# Fitting an antibody to PTS sugar transporter subunit IIA

A surface that mixes hydrocarbon with charge poses a chemical problem: a binder must cover the oily parts while leaving polar groups with either water or a hydrogen-bond partner. Our site, on PTS sugar transporter subunit IIA from a gammaproteobacterium, presents this mixture across helices, loops and a bit of strand. Every structure and outcome here is a computed prediction, not a laboratory measurement.

Target sequence: MAHNEFLHVVIRFETIFTPVTVRFVHNCQSRKSALQHSAQIIHQERKSIDSRKLLEKLTEREELACTVIDDTRVALPHCRLEECSTPIGALLRFKPDVPFGNAGAVTLAFTLVVPVETDDDHLQILKTIAMVCSDPSQLGELLEARSPTSLRDTFLSFARQIE

Starting antibody Fv: VH: EVQLVESGGGLVQPGGSLRLSCAASGFTSNRFSIHWVRQAPGKGLEWVAVVYPIFGIINYADSVKGRFTISADTSKNTAYLQMNSLRAEDTAVYYCSRKDGVFSNSFDYWGQGTLVTVSS VL: DIQMTQSPSSLSASVGDRVTITCRASQDIGNQLAWYQQKPGKAPKLLIYSADNLQSGVPSRFSGSRSGTDFTLTISSLQPEDFATYYCQQSYIYSTDVTFGQGTKVEIK

In silico complex, binder last:
């Protein structure tokens, strides 16, 4: 098989979802508050990204089309941002679940911010997350994680298996 | 069960515009990508455009870039193809089809097609 | 840009014949290839996905195979309902690019 390595990109999810940006959030009551938590945590890890501007872009994107994955309790809020030089995200687990518009309530949000001019990484990152979360066994293990560290490590392990 | 129904085809003069609709039922469209594929009379299949609503991704074949616009209204489970500056070579049956945006590389369900004729 | 070269463009065969159709990708696409059947006036129907997986409801006389960038659709014993046009199609899972082969018309002899 002639492998074309220029068409296959290895995504380093550990640089996207860092120990700082993976959190458990209790008593978050709205989609806006969930997006606000994500924006604040991403800003904490990457100061060049303004949290208010990020919240505006995430909100605008979500209002155009809901990012909840069918038959899961997972959302993939995402946007492009000029101040973003490399992909970065936040992984939040909520207790209790948070309403995300008409698509129902979610227990996990994978928030992703990407540079304006990157398409291949964008699709591959989002698709890989969706593939993990659409596997009932893998999603079940993510939801059983008892700490942010365990949640992050479990996700990273499953993402590597897909790639 | 799973259905895709195209509408909006017809006869239009060169330089004119037409809007096609692809109404989906039996599945929610936010997980799936919706594609337009066309077939000129007596010719093969040609991919035209895609929308991935859940990922916010849109793309076009080079032959239609700048003239066609694909969009989706997930509240109506419907995709649209706005065709502007139409040319005779755009004459074709236009099919909509879906791909599971997460798991599949192939088009498992197709609509019946809608005919677009671009002629003086 | 990935080109899909499908051959032959047409063939004549009798009921019961073994029929093979080939499709060559211009570069490595892994197993990211599907086969479709289309009858006149109808939409295409998916037969094979991921090079060699039979779609649900498709008769077992259809099979697909891959050798490098060469892909083959085989009909082991042609039936009257198999006279149609067949297309290959590539789509990489992490790309929006989609390309169809030119088609192969299978006609009754």
């Amino acid at each position: 098989m002639a492998h074309n390595e220029f068409l296959h990109v290895v995504i380093r999810f550990e640089t996207i979802f860092t120990p700082v940006t993976v959190r458990f959030v209790h008593n978050c009551q709205s989609r806006k508050s969930a997006l606000q938590h994500s924006a604040q945590i991403i800003h904490q890890e990457r100061k060049s990204i303004d949290s208010r501007k990020l919240l505006e872009k995430l909100t605008e994107r979500e209002e155009l089309a809901c990012t909840v994955i069918d038959d899961t309790r997972v959302a993939l809020p995402h946007c492009r941002l000029e101040e973003c030089s490399t992909p970065i995200g936040a992984l939040l687990r909520f207790k209790p679940d948070v309403p995300f518009g008409n698509a129902g309530a979610v227990t996990l949000a994978f928030t992703l911010v990407v540079p304006v001019e990157t398409d291949d990484d964008h699709l591959q990152i989002l698709k890989t997350i969706a593939m993990v979360c659409s596997d009932p066994s893998q999603l079940g293990e993510l939801l059983e994680a008892r700490s942010p560290t365990s949640l992050r490590d479990t996700f990273l392990s499953f993402a590597r298996q897909i790639e | 069960e799973v259905q895709l129904v195209e509408s909006g085809g017809g006869l239009v003069q060169p330089g004119g515009s037409l809007r096609l609709s692809c109404a989906a039922s039996g599945f929610t469209s936010n997980r799936f990508s919706i594609h337009w594929v066309r077939q000129a009379p007596g010719k093969g299949l040609e991919w035209v455009a895609v929308v991935y609503p859940i990922f916010g991704i849109i793309n076009y074949a080079d032959s239609v870039k700048g003239r066609f616009t694909i969009s989706a209204d997930t509240s109506k489970n419907t995709a649209y193809l706005q065709m502007n500056s139409l040319r005779a070579e755009d004459t074709a049956v236009y099919y909509c089809s879906r791909k599971d945006g997460v798991f599949s590389n192939s088009f498992d369900y197709w609509g019946q097609g809608t005919l677009v004729t671009v002629s003086s | 840009d990935i080109q899909m070269t499908q051959s032959p463009s047409s063939l004549s065969a009798s009921v019961g014949d073994r029929v093979t159709i080939t499709c060559r990708a211009s570069q490595d696409i892994g197993n990211q290839l599907a086969w479709y059947q289309q009858k006149p006036g109808k939409a295409p129907k998916l037969l094979i996905y991921s090079a060699d997986n039979l779609q649900s409801g498709v008769p077992s006389r259809f099979s697909g195979s891959r050798s490098g960038t060469d892909f083959t659709l085989t009909i082991s014993s042609l039936q009257p309902e198999d006279f149609a046009t067949y297309y290959c199609q590539q789509s990489y899972i992490y790309s929006t690019d989609v390309t169809f082969g030119q088609g192969t018309k299978v006609e009754i002899k």

HC and LC mark the binder's heavy and light chains, each numbered sequentially; residues without a prefix belong to the target. Each step mutates the baseline, the best design so far.

## Step 1: LC Ser95→Phe

LC Ser95, in CDR-L3, only grazes Leu123. My guess is that phenylalanine here greatly weakens binding. The variant has no reliable modelled placement on the target, and we discard it. A lightly touching residue need not have spare room, and the ring may crowd the loop.

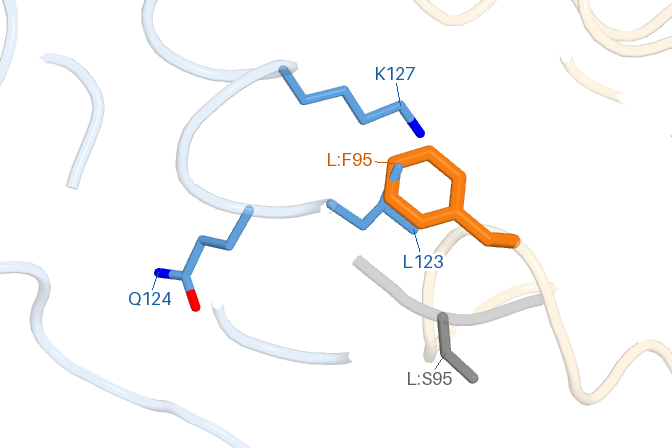
LC Ser95→Phe is laid onto the baseline pose near Leu123, Gln124 and Lys127, with the old side chain gray, the new one orange and target residues blue. Dashes in these pictures mark polar contacts in a single prediction; the text goes by what most predictions agree on, which may be fewer bonds.

## Step 2: HC Ile54→Leu

HC Ile54, in CDR-H2, lies against Thr67 and Ile69 while its backbone hydrogen-bonds to Arg61. The mutation to leucine is predicted to boost affinity, and it enters the baseline. Leucine makes the same contacts, so these do not explain the gain. Moving the branch away from the backbone may let the loop sit more comfortably.

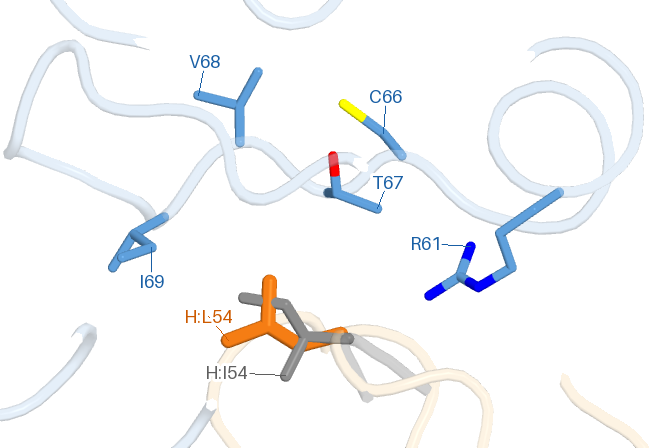
HC Ile54→Leu is shown with Arg61, Thr67 and Ile69.

## Step 3: HC Asn30→Pro and HC Phe103→Tyr

HC Asn30, in CDR-H1, hydrogen-bonds to the backbone of Cys66 and Val68 and rests on Asp70. HC Phe103, in CDR-H3, covers Met131 and Ser134. If both mutations are made, the target is expected to find the antibody a far looser partner. No trustworthy complex emerges, and neither is kept. Proline removes an amide and tyrosine adds a hydroxyl, but this step cannot separate their effects.

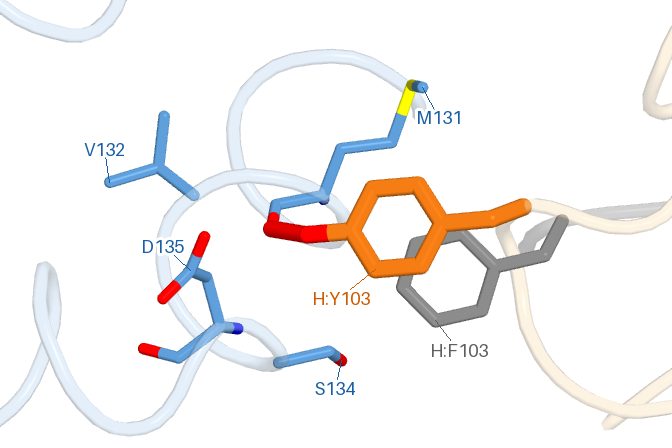
HC Phe103→Tyr is shown with Met131, Val132, Ser134 and Asp135.

## Step 4: LC Tyr92→Gly

LC Tyr92, in CDR-L3, lies against Phe6 and His8 and hydrogen-bonds to His8. I expect glycine to weaken binding sharply. The modelled docking becomes uncertain, and tyrosine stays. Glycine offers neither a ring nor a hydroxyl, which probably costs the grip on the target's N-terminal loop.

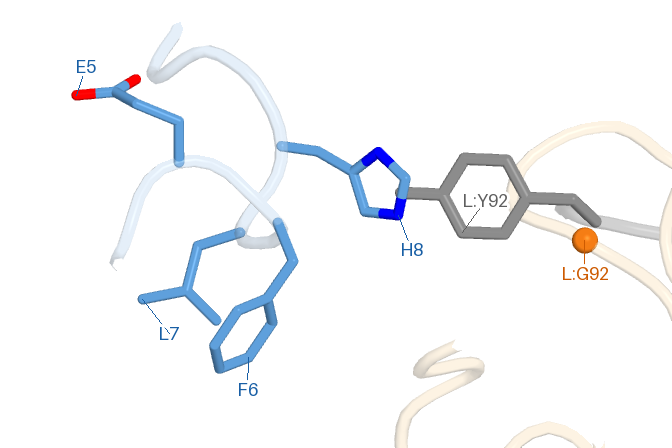
LC Tyr92→Gly is shown with Phe6, Leu7 and His8.

## Step 5: HC Val102→Thr

HC Val102, in CDR-H3, sits on Ala130 and Met131. In the prediction, the threonine mutation severely compromises affinity. No dependable pose is found, and valine stays. Threonine has nearly the same shape but trades a methyl for a hydroxyl, which these nonpolar side chains probably cannot compensate for lost water.

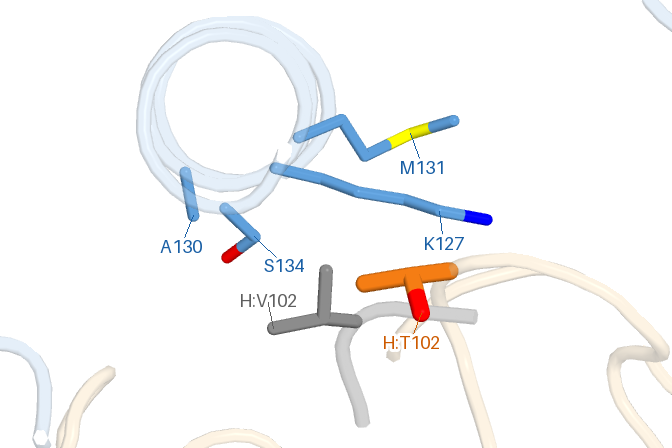
HC Val102→Thr is shown with Lys127, Ala130, Met131 and Ser134.

## Step 6: HC Asn30→Pro

Here proline alone replaces the asparagine that bonds to the backbone of Cys66 and Val68. With this change, the target should find a much looser partner, according to the prediction. The placement is again unreliable, and the mutation is dropped. Proline cannot donate hydrogen bonds and restricts the backbone, and either could matter. It suffices to account for step 3, leaving the effect of HC Phe103→Tyr unknown.

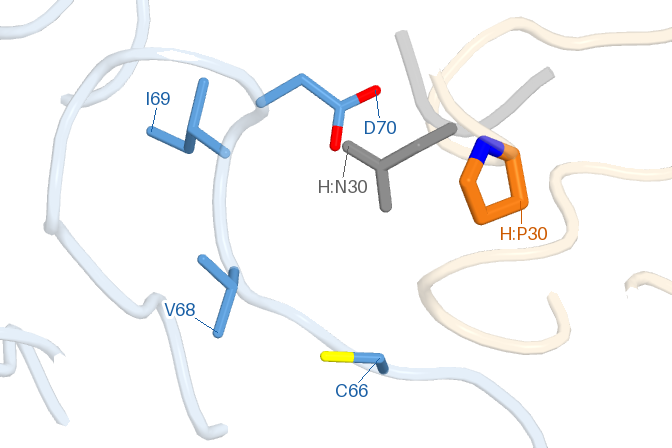
HC Asn30→Pro is laid onto the baseline pose near Cys66, Val68, Ile69 and Asp70.

## Step 7: HC Arg31→Ile

HC Arg31, in CDR-H1, just brushes Asp70. My prediction is that isoleucine strengthens binding, and it joins the baseline.

HC Ile31 settles against Ile69, and LC Ile93 picks up Met131. Meanwhile HC Leu54 leaves Ile69, and two hydrogen bonds disappear: HC Asn30 to the Cys66 backbone, and the HC Gly101 backbone to Lys127. A compact hydrocarbon plausibly suits Ile69 better than a long, flexible cation, even with an aspartate nearby.

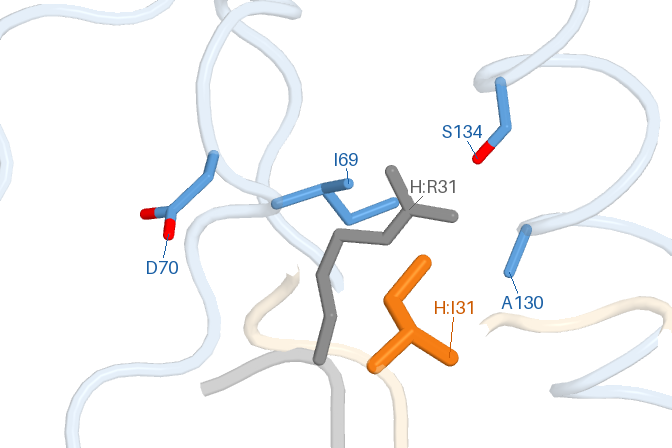
HC Arg31→Ile is shown with Ile69, Asp70, Ala130 and Ser134.

## Step 8: HC Ile31→Arg and HC Phe103→Pro

HC Ile31 contacts Ile69, and HC Phe103 contacts Met131. Together, the arginine and proline mutations greatly compromise predicted affinity, and both are rejected.

HC Arg31 still reaches Ile69 and hydrogen-bonds to Ser134, but HC Pro103 holds no lasting contact. HC Phe55 gains Leu76, while HC Val102 loses Ala130 and HC Ile57 loses His122. Uncovering Met131 and reshaping CDR-H3 may contribute, though the pair prevents a firm assignment.

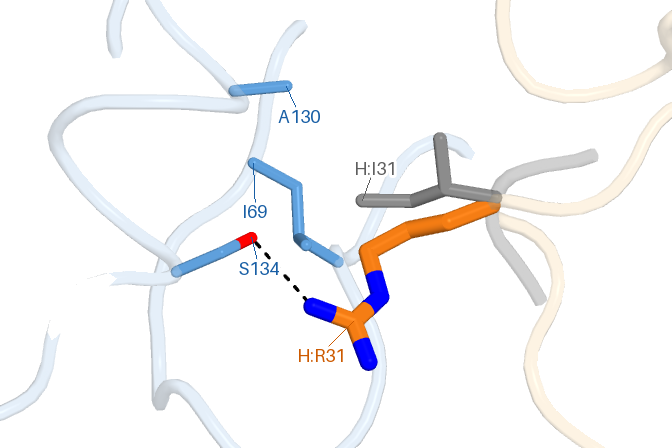
HC Ile31→Arg is shown with Ile69, Ala130 and Ser134.

## Step 9: LC Gln32→Trp and LC Tyr94→Phe

LC Gln32, in CDR-L1, has no stable target contact, while LC Tyr94, in CDR-L3, lies on Gln124 and Lys127. If both mutations are built in, the target is predicted to find a tighter partner, and the baseline takes both.

LC Trp32 only skims Asn4. LC Phe94 retains tyrosine's partners and adds Met131, which LC Ile93 gives up. A ring without a hydroxyl may suit methionine better, but neither mutation is tested alone, so the credit belongs to the pair.

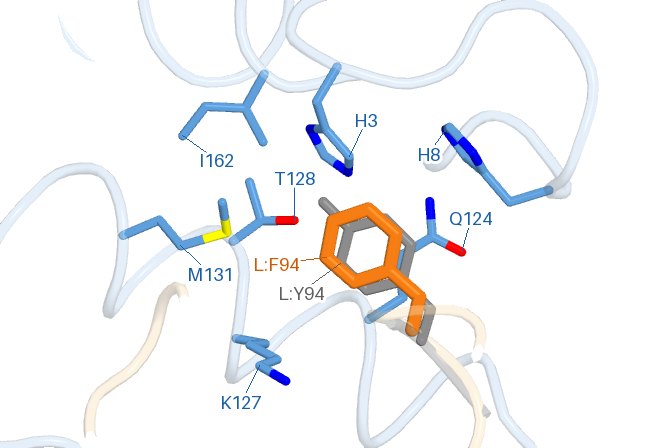
LC Tyr94→Phe is shown with Gln124, Lys127, Thr128 and Met131.

## Step 10: LC Ile93→Leu

LC Ile93, in CDR-L3, rests against Lys127 and hydrogen-bonds to it through its own backbone. My guess is that leucine weakens binding substantially. The variant lacks a convincing docked structure, so isoleucine stays. The swap that helps in step 2 hurts here, perhaps because isoleucine's exact shape positions this loop against the lysine.

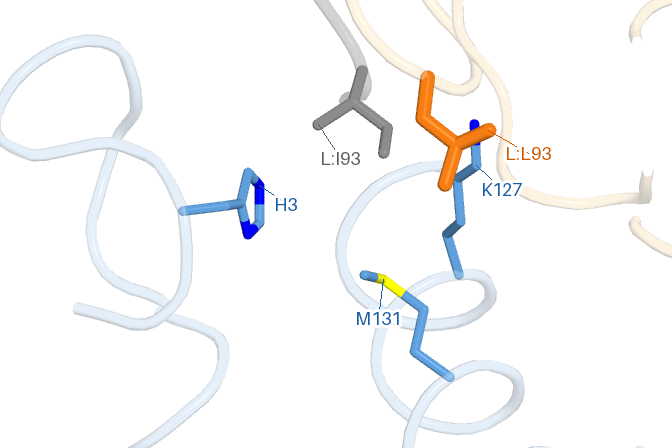
LC Ile93→Leu is laid onto the baseline pose near His3, Lys127 and Met131.

## Step 11: HC Val102→Thr

In the current baseline, HC Val102 touches Lys127 as well as Ala130 and Met131. The threonine mutation causes a large drop in computed affinity and is set aside. HC Thr102 retains only Met131, and LC Phe94 loses both Lys127 and Met131. Together with step 5, this suggests that a polar group disturbs a nonpolar cluster shared by the two chains.

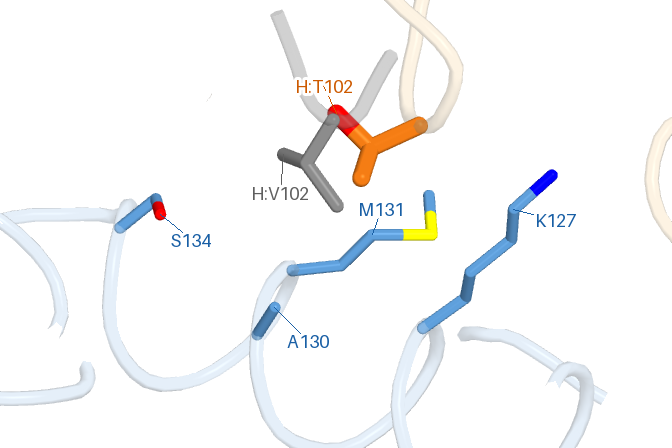
HC Val102→Thr is shown with Lys127, Ala130, Met131 and Ser134.

## Step 12: LC Ile93→Val

Valine keeps the branching of LC Ile93, the residue bonded to and lying against Lys127, but is one carbon shorter. If it is introduced, the target is expected to find a far looser partner. The pose is unresolved, and the baseline stands. Since leucine also fares badly, the position seems to need both isoleucine's reach and its branching.

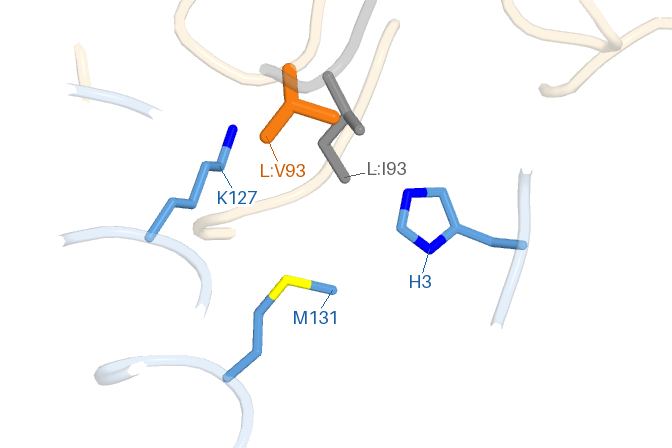
LC Ile93→Val is laid onto the baseline pose near His3, Lys127 and Met131.

## Step 13: HC Phe55→Trp and LC Ser95→Ile

HC Phe55, in CDR-H2, nestles among Leu123, Leu126, Lys127 and Ala130, with its backbone hydrogen-bonded to His78. LC Ser95 lightly touches Asp120 and Leu123. I predict that the two mutations weaken binding greatly. No credible placement results, and neither is retained. Both add bulk near Leu123, so crowding is plausible and would fit step 1, but either could be responsible.

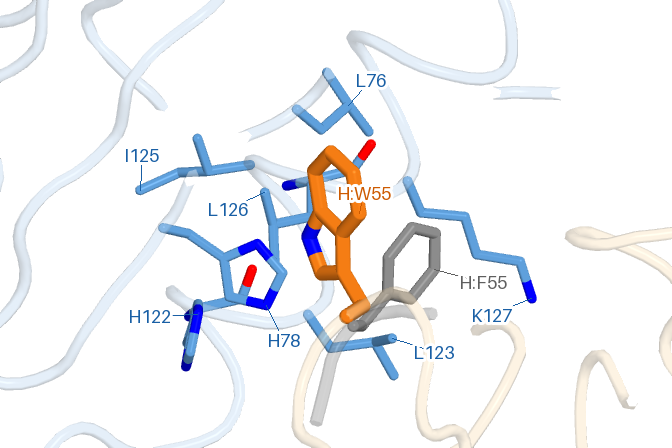
HC Phe55→Trp is laid onto the baseline pose near His78, Leu123, Leu126 and Lys127.

## Step 14: HC Ile31→Arg

Arginine alone now replaces HC Ile31, which lies against Ile69. The mutation is predicted to compromise affinity, though less severely than the pair in step 8, and isoleucine stays. HC Arg31 also contacts Ile69, and HC Leu54 regains it, so the contacts do not explain the decline. The cost may lie in confining a flexible, charged side chain beside hydrocarbon.

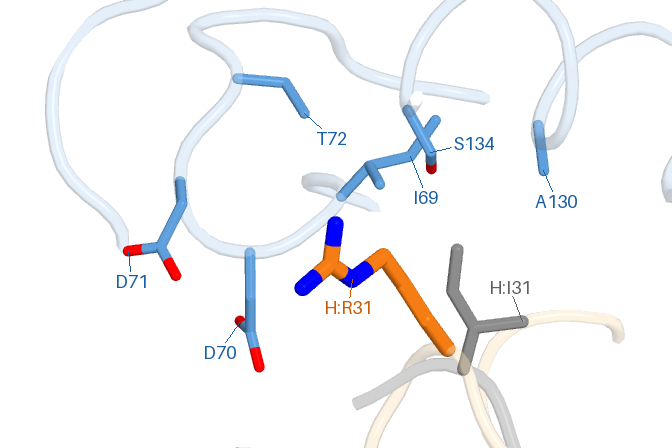
HC Ile31→Arg is shown with Ile69, Asp70, Ala130 and Ser134.

## Step 15: HC Ile57→Trp

HC Ile57, in CDR-H2, leans on His122 and Leu123. With tryptophan engineered in, the target is predicted to find a much looser partner. The complex cannot be placed with confidence, and the mutation is discarded. The broad, rigid indole is probably too large for this spot beside the helix.

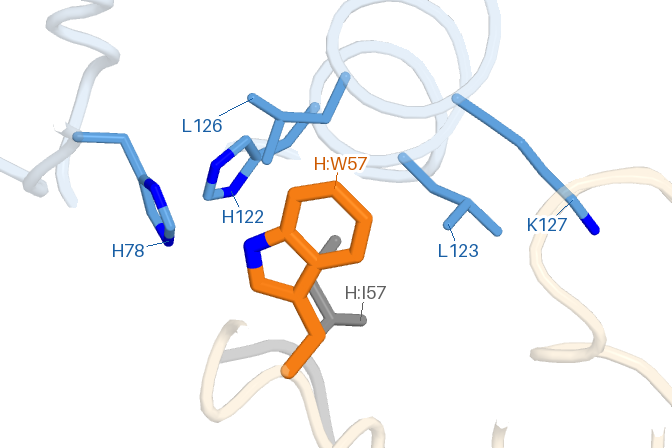
HC Ile57→Trp is laid onto the baseline pose near His78, His122, Leu123 and Leu126.

## Step 16: HC Ile31→Arg and LC Ile93→Leu

HC Ile31 contacts Ile69, and LC Ile93 holds Lys127 through both side chain and backbone. My expectation is that this pair weakens binding by a wide margin, and the baseline is unchanged.

The antibody shifts on the target. LC Leu93 preserves both interactions with Lys127, while HC Arg31 merely grazes Asp70. HC Asn30 exchanges its hydrogen bonds with Asp70 for one to the Cys66 backbone, and HC Tyr52 leaves Leu123. Each mutation is unfavorable alone, and the shift suggests that their effects extend beyond their immediate neighbors.

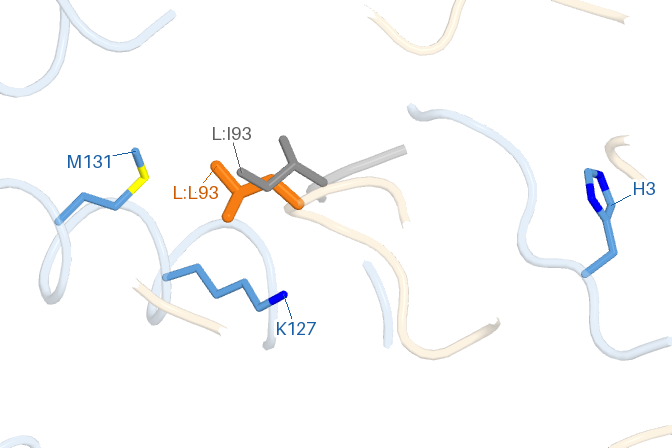
LC Ile93→Leu is shown with His3, Lys127 and Met131.

## The resulting design

The best design is the baseline from step 9, carrying HC Arg31→Ile, HC Ile54→Leu, LC Gln32→Trp and LC Tyr94→Phe. Its interface is modelled with confidence, and it is predicted to bind far better than the start.

Final sequence: VH: EVQLVESGGGLVQPGGSLRLSCAASGFTSNIFSIHWVRQAPGKGLEWVAVVYPLFGIINYADSVKGRFTISADTSKNTAYLQMNSLRAEDTAVYYCSRKDGVFSNSFDYWGQGTLVTVSS VL: DIQMTQSPSSLSASVGDRVTITCRASQDIGNWLAWYQQKPGKAPKLLIYSADNLQSGVPSRFSGSRSGTDFTLTISSLQPEDFATYYCQQSYIFSTDVTFGQGTKVEIK

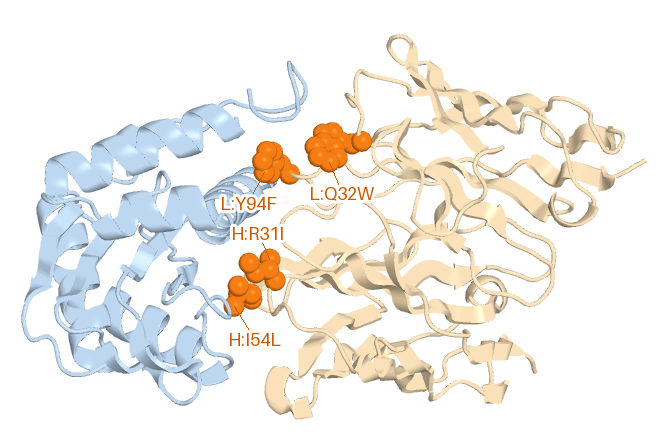
The whole final complex shows the target in pale blue and the binder in pale orange, with side chains that differ from the start as orange spheres.

## What the target asks of a binder

The predictions favor closely fitted nonpolar side chains along the helix from His122 to Met131. HC Tyr52, HC Phe55 and HC Ile57 surround Leu123, while HC Val102, HC Phe103 and LC Phe94 cover Met131. Lys127 takes both side-chain packing and a backbone hydrogen bond from LC Ile93. LC Phe94 is supported only in combination with LC Trp32.

At the loop from Thr67 to Asp70, they favor leucine at HC 54, isoleucine at HC 31 and a hydrogen-bonding asparagine at HC 30. The CDR-H2 backbone supplies bonds to Arg61 and His78. At the N-terminal loop, LC Tyr92 provides both a ring and hydrogen bonds for His8, and joins LC Asp28 against Leu7.

They disfavor proline at HC 30, arginine at HC 31, a hydroxyl at HC 102, glycine at LC 92 and bulky rings at HC 57 or LC 95. At LC 93, even leucine and valine are poor substitutes, so the modelled site rewards exact shape as well as hydrophobicity.